# Reshaping a minibinder against a DUF4468 protein

Our target was a bacterial DUF4468 domain-containing protein.

Target sequence: MKTFLITLVAIFIMPSAYAKSPPQWLYNAIKVSNPNELAYFVQVSDSCPFTSDEINEITEGVLIRSRIKPLKDDIFVSGRIYLNLGISCVKLDGSSQVFAIKSAFGRYEPTPAIIYDYPFGFNGIGPKEYILTNFKSSTERAITAFVKSNFNL

Starting minibinder: SEERQRRIFELAERVARRRQREFRRRLPEEYRDPESAGIFVRFDADEDGNVLLTFRAEAPDGRLVDESSEFLTYEELEAAQ

Predicted complex (target, then binder):
Amino acid sequence: MKTFLITLVAIFIMPSAYAKSPPQWLYNAIKVSNPNELAYFVQVSDSCPFTSDEINEITEGVLIRSRIKPLKDDIFVSGRIYLNLGISCVKLDGSSQVFAIKSAFGRYEPTPAIIYDYPFGFNGIGPKEYILTNFKSSTERAITAFVKSNFNL
Amino acid sequence: SEERQRRIFELAERVARRRQREFRRRLPEEYRDPESAGIFVRFDADEDGNVLLTFRAEAPDGRLVDESSEFLTYEELEAAQ
């Protein structure tokens, strides 16, 4: 009886599709005159099992593979679209972390900025390599949205 | 200084992002998903790091759904991060 109940629950667990396309308002918001470059900055909590340099390297790699010049920390230009990337971690026993990956666009307008509330991030539990894999995937989804918006795909 | 400006910007951006999620939760149910309404937040910081946050939710056609403002002192920003 318990074995059948466990089996039935497992059979009925379907992964949520996260291939959802961003809404048109986001695509309209992130159109820019020069889509060959993108500003970004990274906020990594001290408790994470990796450095900001590791995260910056992954981010730069995703941008370069998309033929986008990475403008690290070069946010303070009026009208500039930027990608805010962040990871926060809480240590568990062993090597696992509870983590939250945050990824969202904003636009710098000299005091103020405009932040667009569409998350490309992911929350979960896992070791360092799982977190980094999901961060790369999250960044790739954000960059795909940027490319689709600016190249009418 | 530019270094101080950057620190204030990063702190305010982090807090504004958290408050933006709270603002979305208070919207009418038909507007709570990101697909149903865009939420925009502006923040205006002074030299001391005190910040006015202004939240605005727009329907896909650009119609205003809701808006609100919140003023935070620098100390309140640090406590909220």

Every structure here was computed, and every gain or loss reflects a predicted interface, with no affinity measured.

## The first helix and a neighboring loop

We began with F9Y and R24N, both in the binder's first helix, and got a large predicted loss. F9 had nestled among the target's F41, I75, F76, Y82 and Y108, while R24 had held target D117 through a salt bridge and a hydrogen bond to its backbone. The mutant could not be placed reliably. A hydroxyl in a greasy pocket or the missing charge could each have been responsible.

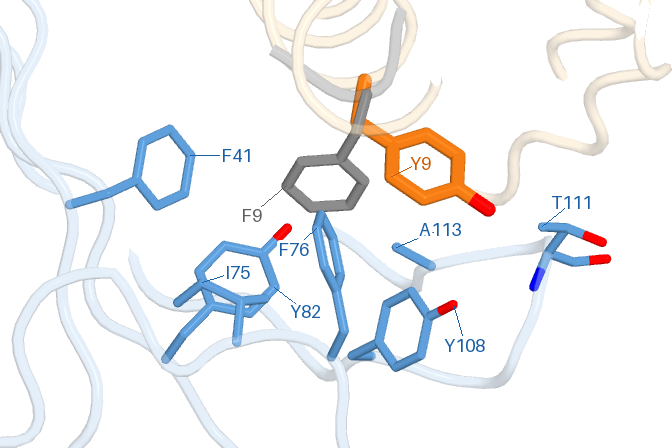
F9Y laid onto the earlier design's pose near target F41, I75, F76 and Y82, with the old side chain gray, the new one orange and target residues blue. These views use one predicted model apiece and draw its polar contacts as dashes; the description keeps to bonds found in a majority of the models.

Farther along that helix, Q20M left the prediction essentially unchanged. Glutamine had hydrogen-bonded to the backbone of target I115 and leaned on D117, whereas methionine lay against both residues. Added packing may have offset the missing bond. The starting design remained our baseline.

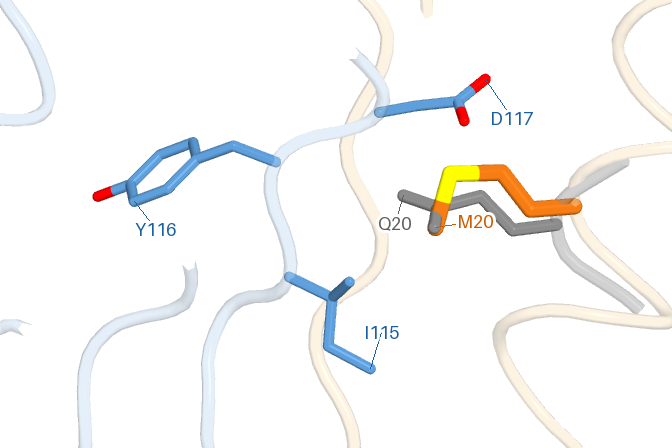
Q20M beside target I115, Y116 and D117.

Next came R6F, near the beginning of the helix, and with it a predicted gain. Arginine had touched target F76 and donated a hydrogen bond to the backbone of D73. Phenylalanine rested against both and also reached target F41, while the binder's Q5 and F9 let go of target Y108. A ring probably suited this aromatic patch better than a charge did. This design became the baseline.

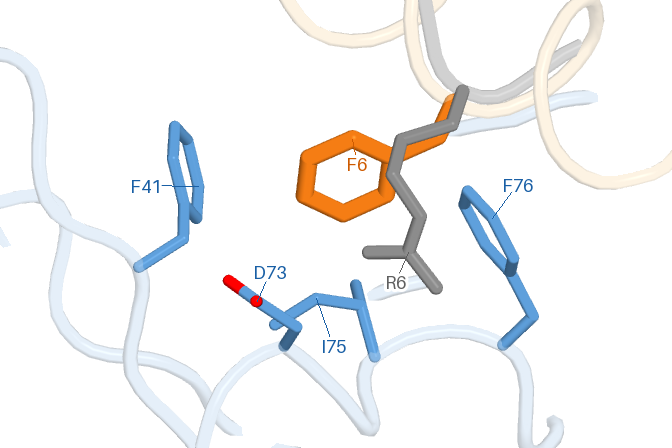
R6F among target F41, D73, I75 and F76.

Pairing F6S with the loop mutation E35M produced a predicted loss. Serine kept only target F76 of the ring's three partners. In the loop, glutamate had merely grazed target K20, S21 and P23, and methionine settled against P23. Binder R24 also lost its hydrogen bond to the backbone of target D117. Removing the ring is a plausible cause, although the two mutations were not separated.

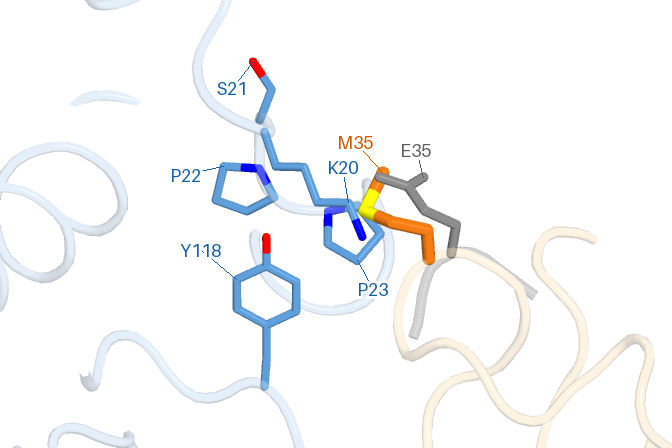
E35M near target K20, S21, P22 and P23.

What about E13D, in the middle of the helix? On its own, it caused a large predicted loss. Glutamate had lain against target F41, Y82, N84 and I115, with hydrogen bonds to Y82 and N84. With aspartate, no dependable complex emerged. Notice that the charge stayed the same and only one methylene disappeared, which suggests that this site depended on reach.

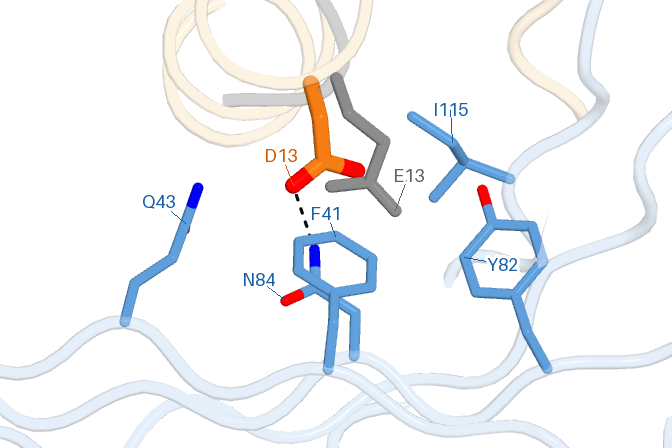
E13D with target F41, Y82, N84 and I115.

## The helix and the paired strand

The next design combined R17E and Q20G in the helix with F43L and D44E in the first strand, for a predicted loss. R17 had contacted target A104 and I115 and bonded to the backbones of F105 and Y116; glutamate met only target K102. Glycine gave up the bond to target I115 and scarcely reached D117. L43 preserved the backbone pairing with target A113, while E44 traded the backbone bond to target T111 for contact with P112. Thinner packing and glycine's poor fit in helices may both have contributed.

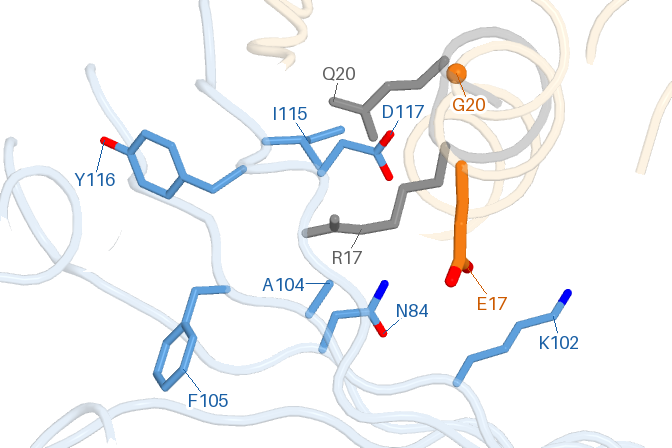
R17E and Q20G facing target K102, A104, I115 and D117.

A large predicted loss followed Q20F in the helix and V41P in the strand. Both original residues had hydrogen-bonded to the backbone of target I115, V41 through its own backbone, and the mutant's position was uncertain. Proline has no amide hydrogen and distorts strands, so it may have broken the pairing, though the bulky F20 could also have mattered.

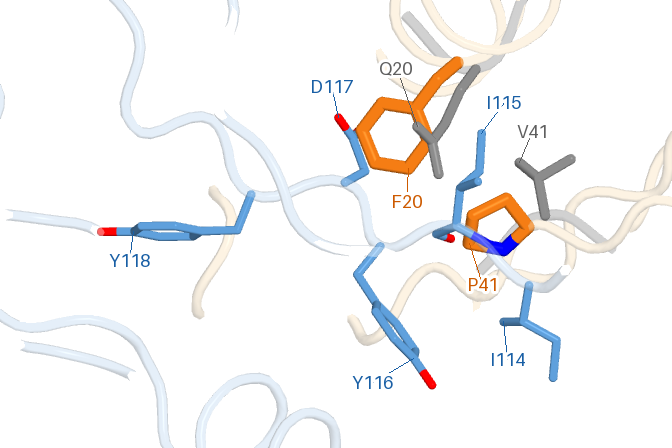
V41P and Q20F laid onto the earlier design's pose along target I114 through Y118.

F9Y then returned alongside the strand mutation A45V, and the predicted loss was large. In the baseline, F9 had occupied its aromatic pocket and A45 had shared a backbone hydrogen bond with target T111. The new contacts could not be modelled with confidence. Both tyrosine designs had now fared badly, hinting that the pocket disfavored a hydroxyl, but each had carried a second mutation.

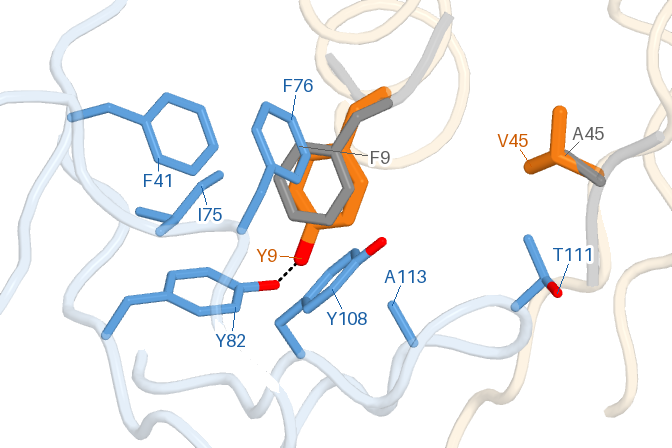
F9Y and A45V with target F41, F76, Y82, T111 and A113.

Two helix mutations, E13K and R24Y, also gave a large predicted loss. They removed the carboxylate that had bonded to target Y82 and N84 and the positive charge that had paired with target D117. No convincing arrangement remained. Losing two polar anchors at once would account for that, though we cannot divide the blame.

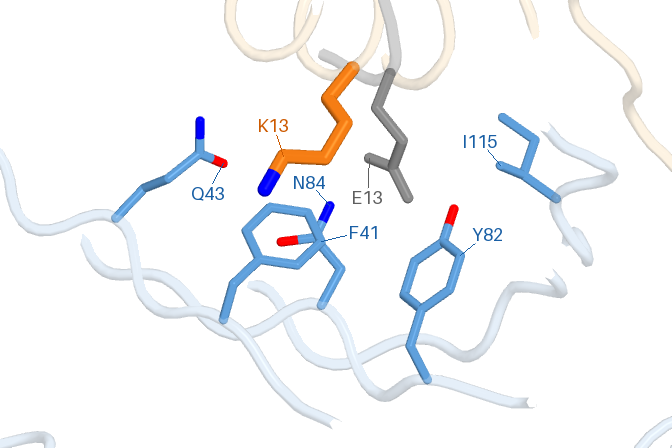
E13K laid onto the earlier design's pose near target F41, Y82 and N84.

## The loop and the helix face

With Q20T in the helix and E35Q in the loop, we saw a predicted gain. Threonine kept contact with target D117 but surrendered the hydrogen bond and packing with I115. Where E35 had only brushed the target, Q35 bonded to the backbone of S21 and rested on P23, plausibly because an amide can donate a hydrogen bond and a carboxylate cannot. Binder R42 also picked up target I114. Neither mutation was tested alone, and both entered the baseline.

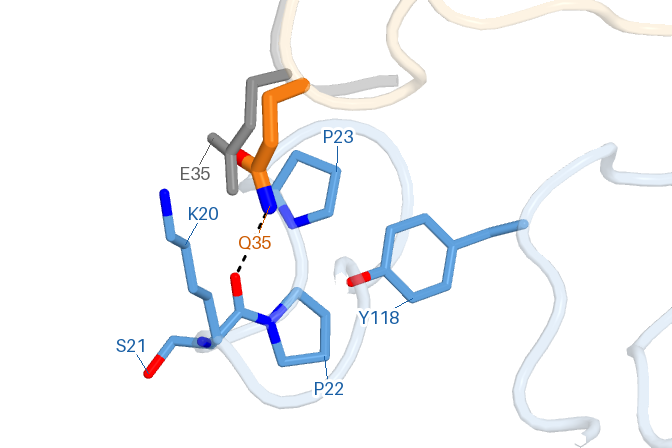
E35Q beside target K20, S21, P22 and P23.

Taking F6R together with Q35A led to a large predicted loss. Arginine regained its bond to the backbone of target D73 and even formed a salt bridge there, but it did not reach target F41. Alanine lost the bond to target S21 and only skimmed P23 and W25. Apparently the new charge pair could not make up for what the ring and the amide had supplied.

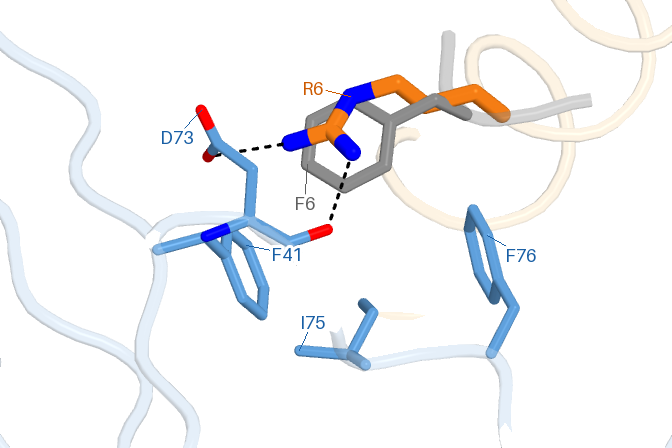
F6R among target F41, D73, I75 and F76.

R17F in the helix and I39V in the strand together yielded a predicted gain. Phenylalanine dropped arginine's bond to the backbone of target F105, kept A104 and I115, and added K102. Valine made the same backbone bond and contact with target D117 as isoleucine had. Nearby, salt bridges appeared from binder E13 to target K102 and from binder R21 to target D117. Perhaps removing a positive charge near that lysine helped, though the valine's share is unknown. The baseline took on both mutations.

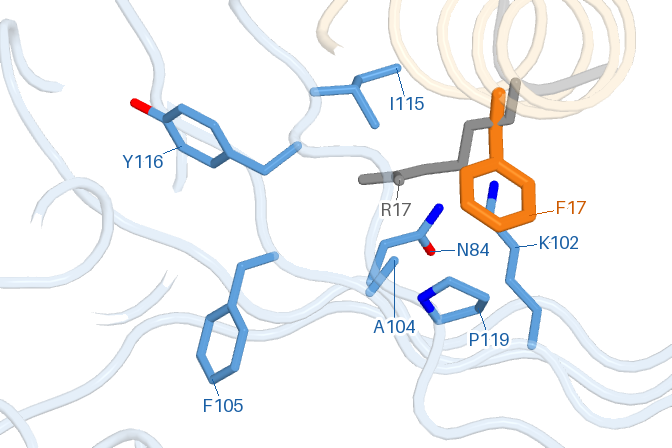
R17F facing target K102, A104, F105 and I115.

## The strand's side chains and their surroundings

E10D in the helix, combined with F43Y in the strand, brought a large predicted loss. E10 had touched target F41 and bonded through its backbone to target Q43; aspartate bonded to Q43 but lost the packing. Tyrosine retained phenylalanine's contacts with target A113 and I115 and added P112. These modest shifts did not explain so steep a drop.

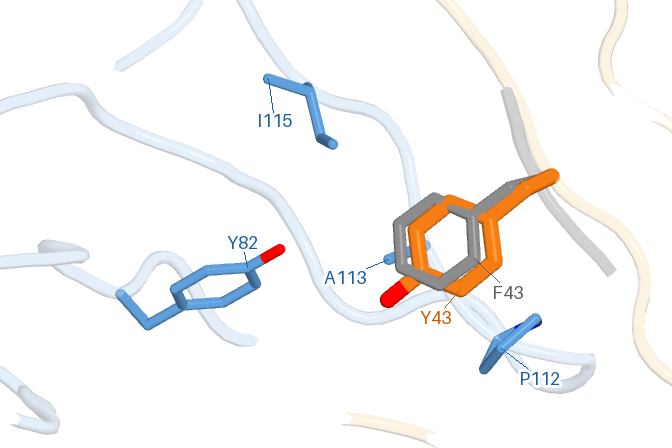
F43Y near target Y82, P112, A113 and I115.

Four strand mutations arrived together, V39P, R42H, F43V and D44N, and the result was a large predicted loss. The original residues had run along the target from T111 to D117, with backbone bonds from V39 to target D117 and from F43 to target A113. The mutant had no trustworthy placement. Once again a proline had landed on a pairing position, making it a likely but unproven culprit.

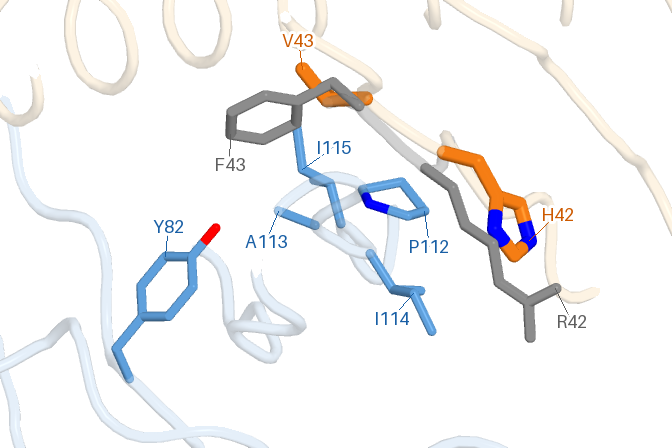
F43V and R42H alongside target P112, A113, I114 and I115.

For Q5M in the helix plus R42L in the strand, the predicted loss was again large. Each kept its partners: target F76 for position 5, and target P112 and I114 for position 42. The differences lay elsewhere, as binder F17 left target I115 and binder R21 lost its salt bridge to target D117. The helix may have shifted, but the local contacts did not reveal why.

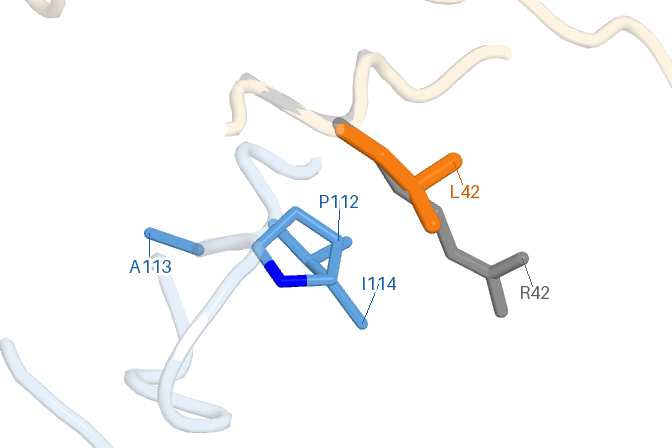
R42L beside target P112, A113 and I114.

The combination of T20M, R42K, D44G and L52T delivered a predicted gain. In the helix, methionine spanned target I115, Y116 and D117, where threonine had reached only D117. Lysine kept arginine's charge and its contacts with target P112 and I114. Glycine gave up aspartate's hydrogen bond to target T111 and most of its packing, and position 52, in the second strand, had no lasting target contact either way. It is tempting to credit methionine, but remember that Q20M alone had been neutral. All four mutations were kept.

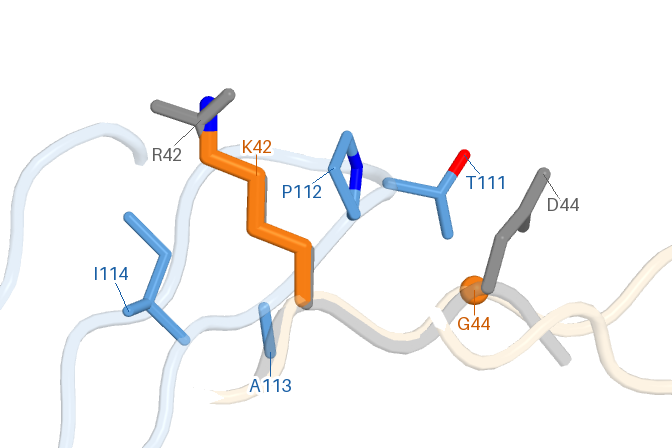
R42K and D44G along target T111, P112, A113 and I114.

## The whole interface

That last design was the best overall, a large predicted gain over the start, with a confidently modelled interface. Relative to the starting sequence, it carried R6F, R17F, Q20M, E35Q, I39V, R42K, D44G and L52T.

Final sequence: SEERQFRIFELAERVAFRRMREFRRRLPEEYRDPQSAGVFVKFGADEDGNVTLTFRAEAPDGRLVDESSEFLTYEELEAAQ

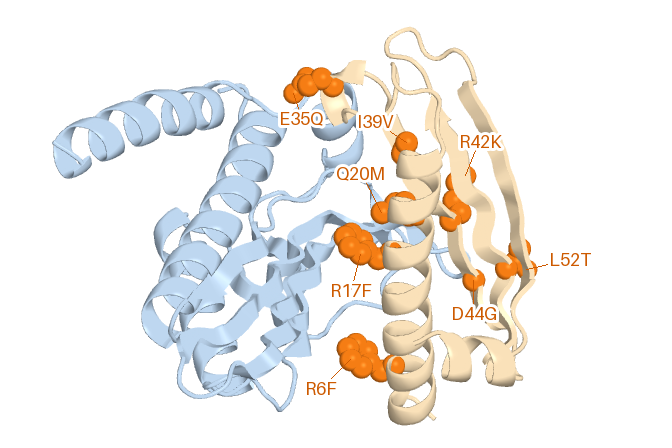
The whole final complex, with the target pale blue, the binder pale orange and side chains that differ from the start as orange spheres.

So what did this target want? The predictions favored a helix presenting phenylalanines at positions 6 and 9 to the aromatic patch around target F41 and F76, and a glutamate at 13 reaching target N84 and K102. The evidence was cleanest for F6 and E13, where single mutations isolated the effect. Farther along, the favored design set a ring at 17 against target A104 and I115, and paired arginines at 21 and 24 with target D117. Position 20 accommodated glutamine, threonine or methionine.

Beside the helix, the predictions favored a strand whose backbone at 39, 41 and 43 paired with target D117, I115 and A113. It carried hydrophobic side chains at those positions and a long, positive one at 42, while a loop glutamine at 35 offered a hydrogen bond to target S21.

They argued most directly against shortening E13. With less certainty, because the mutations came in groups, they also disfavored proline in the paired strand, tyrosine at 9 or 43, losing the ring at 6, and removing the positive charge at 24 or 42.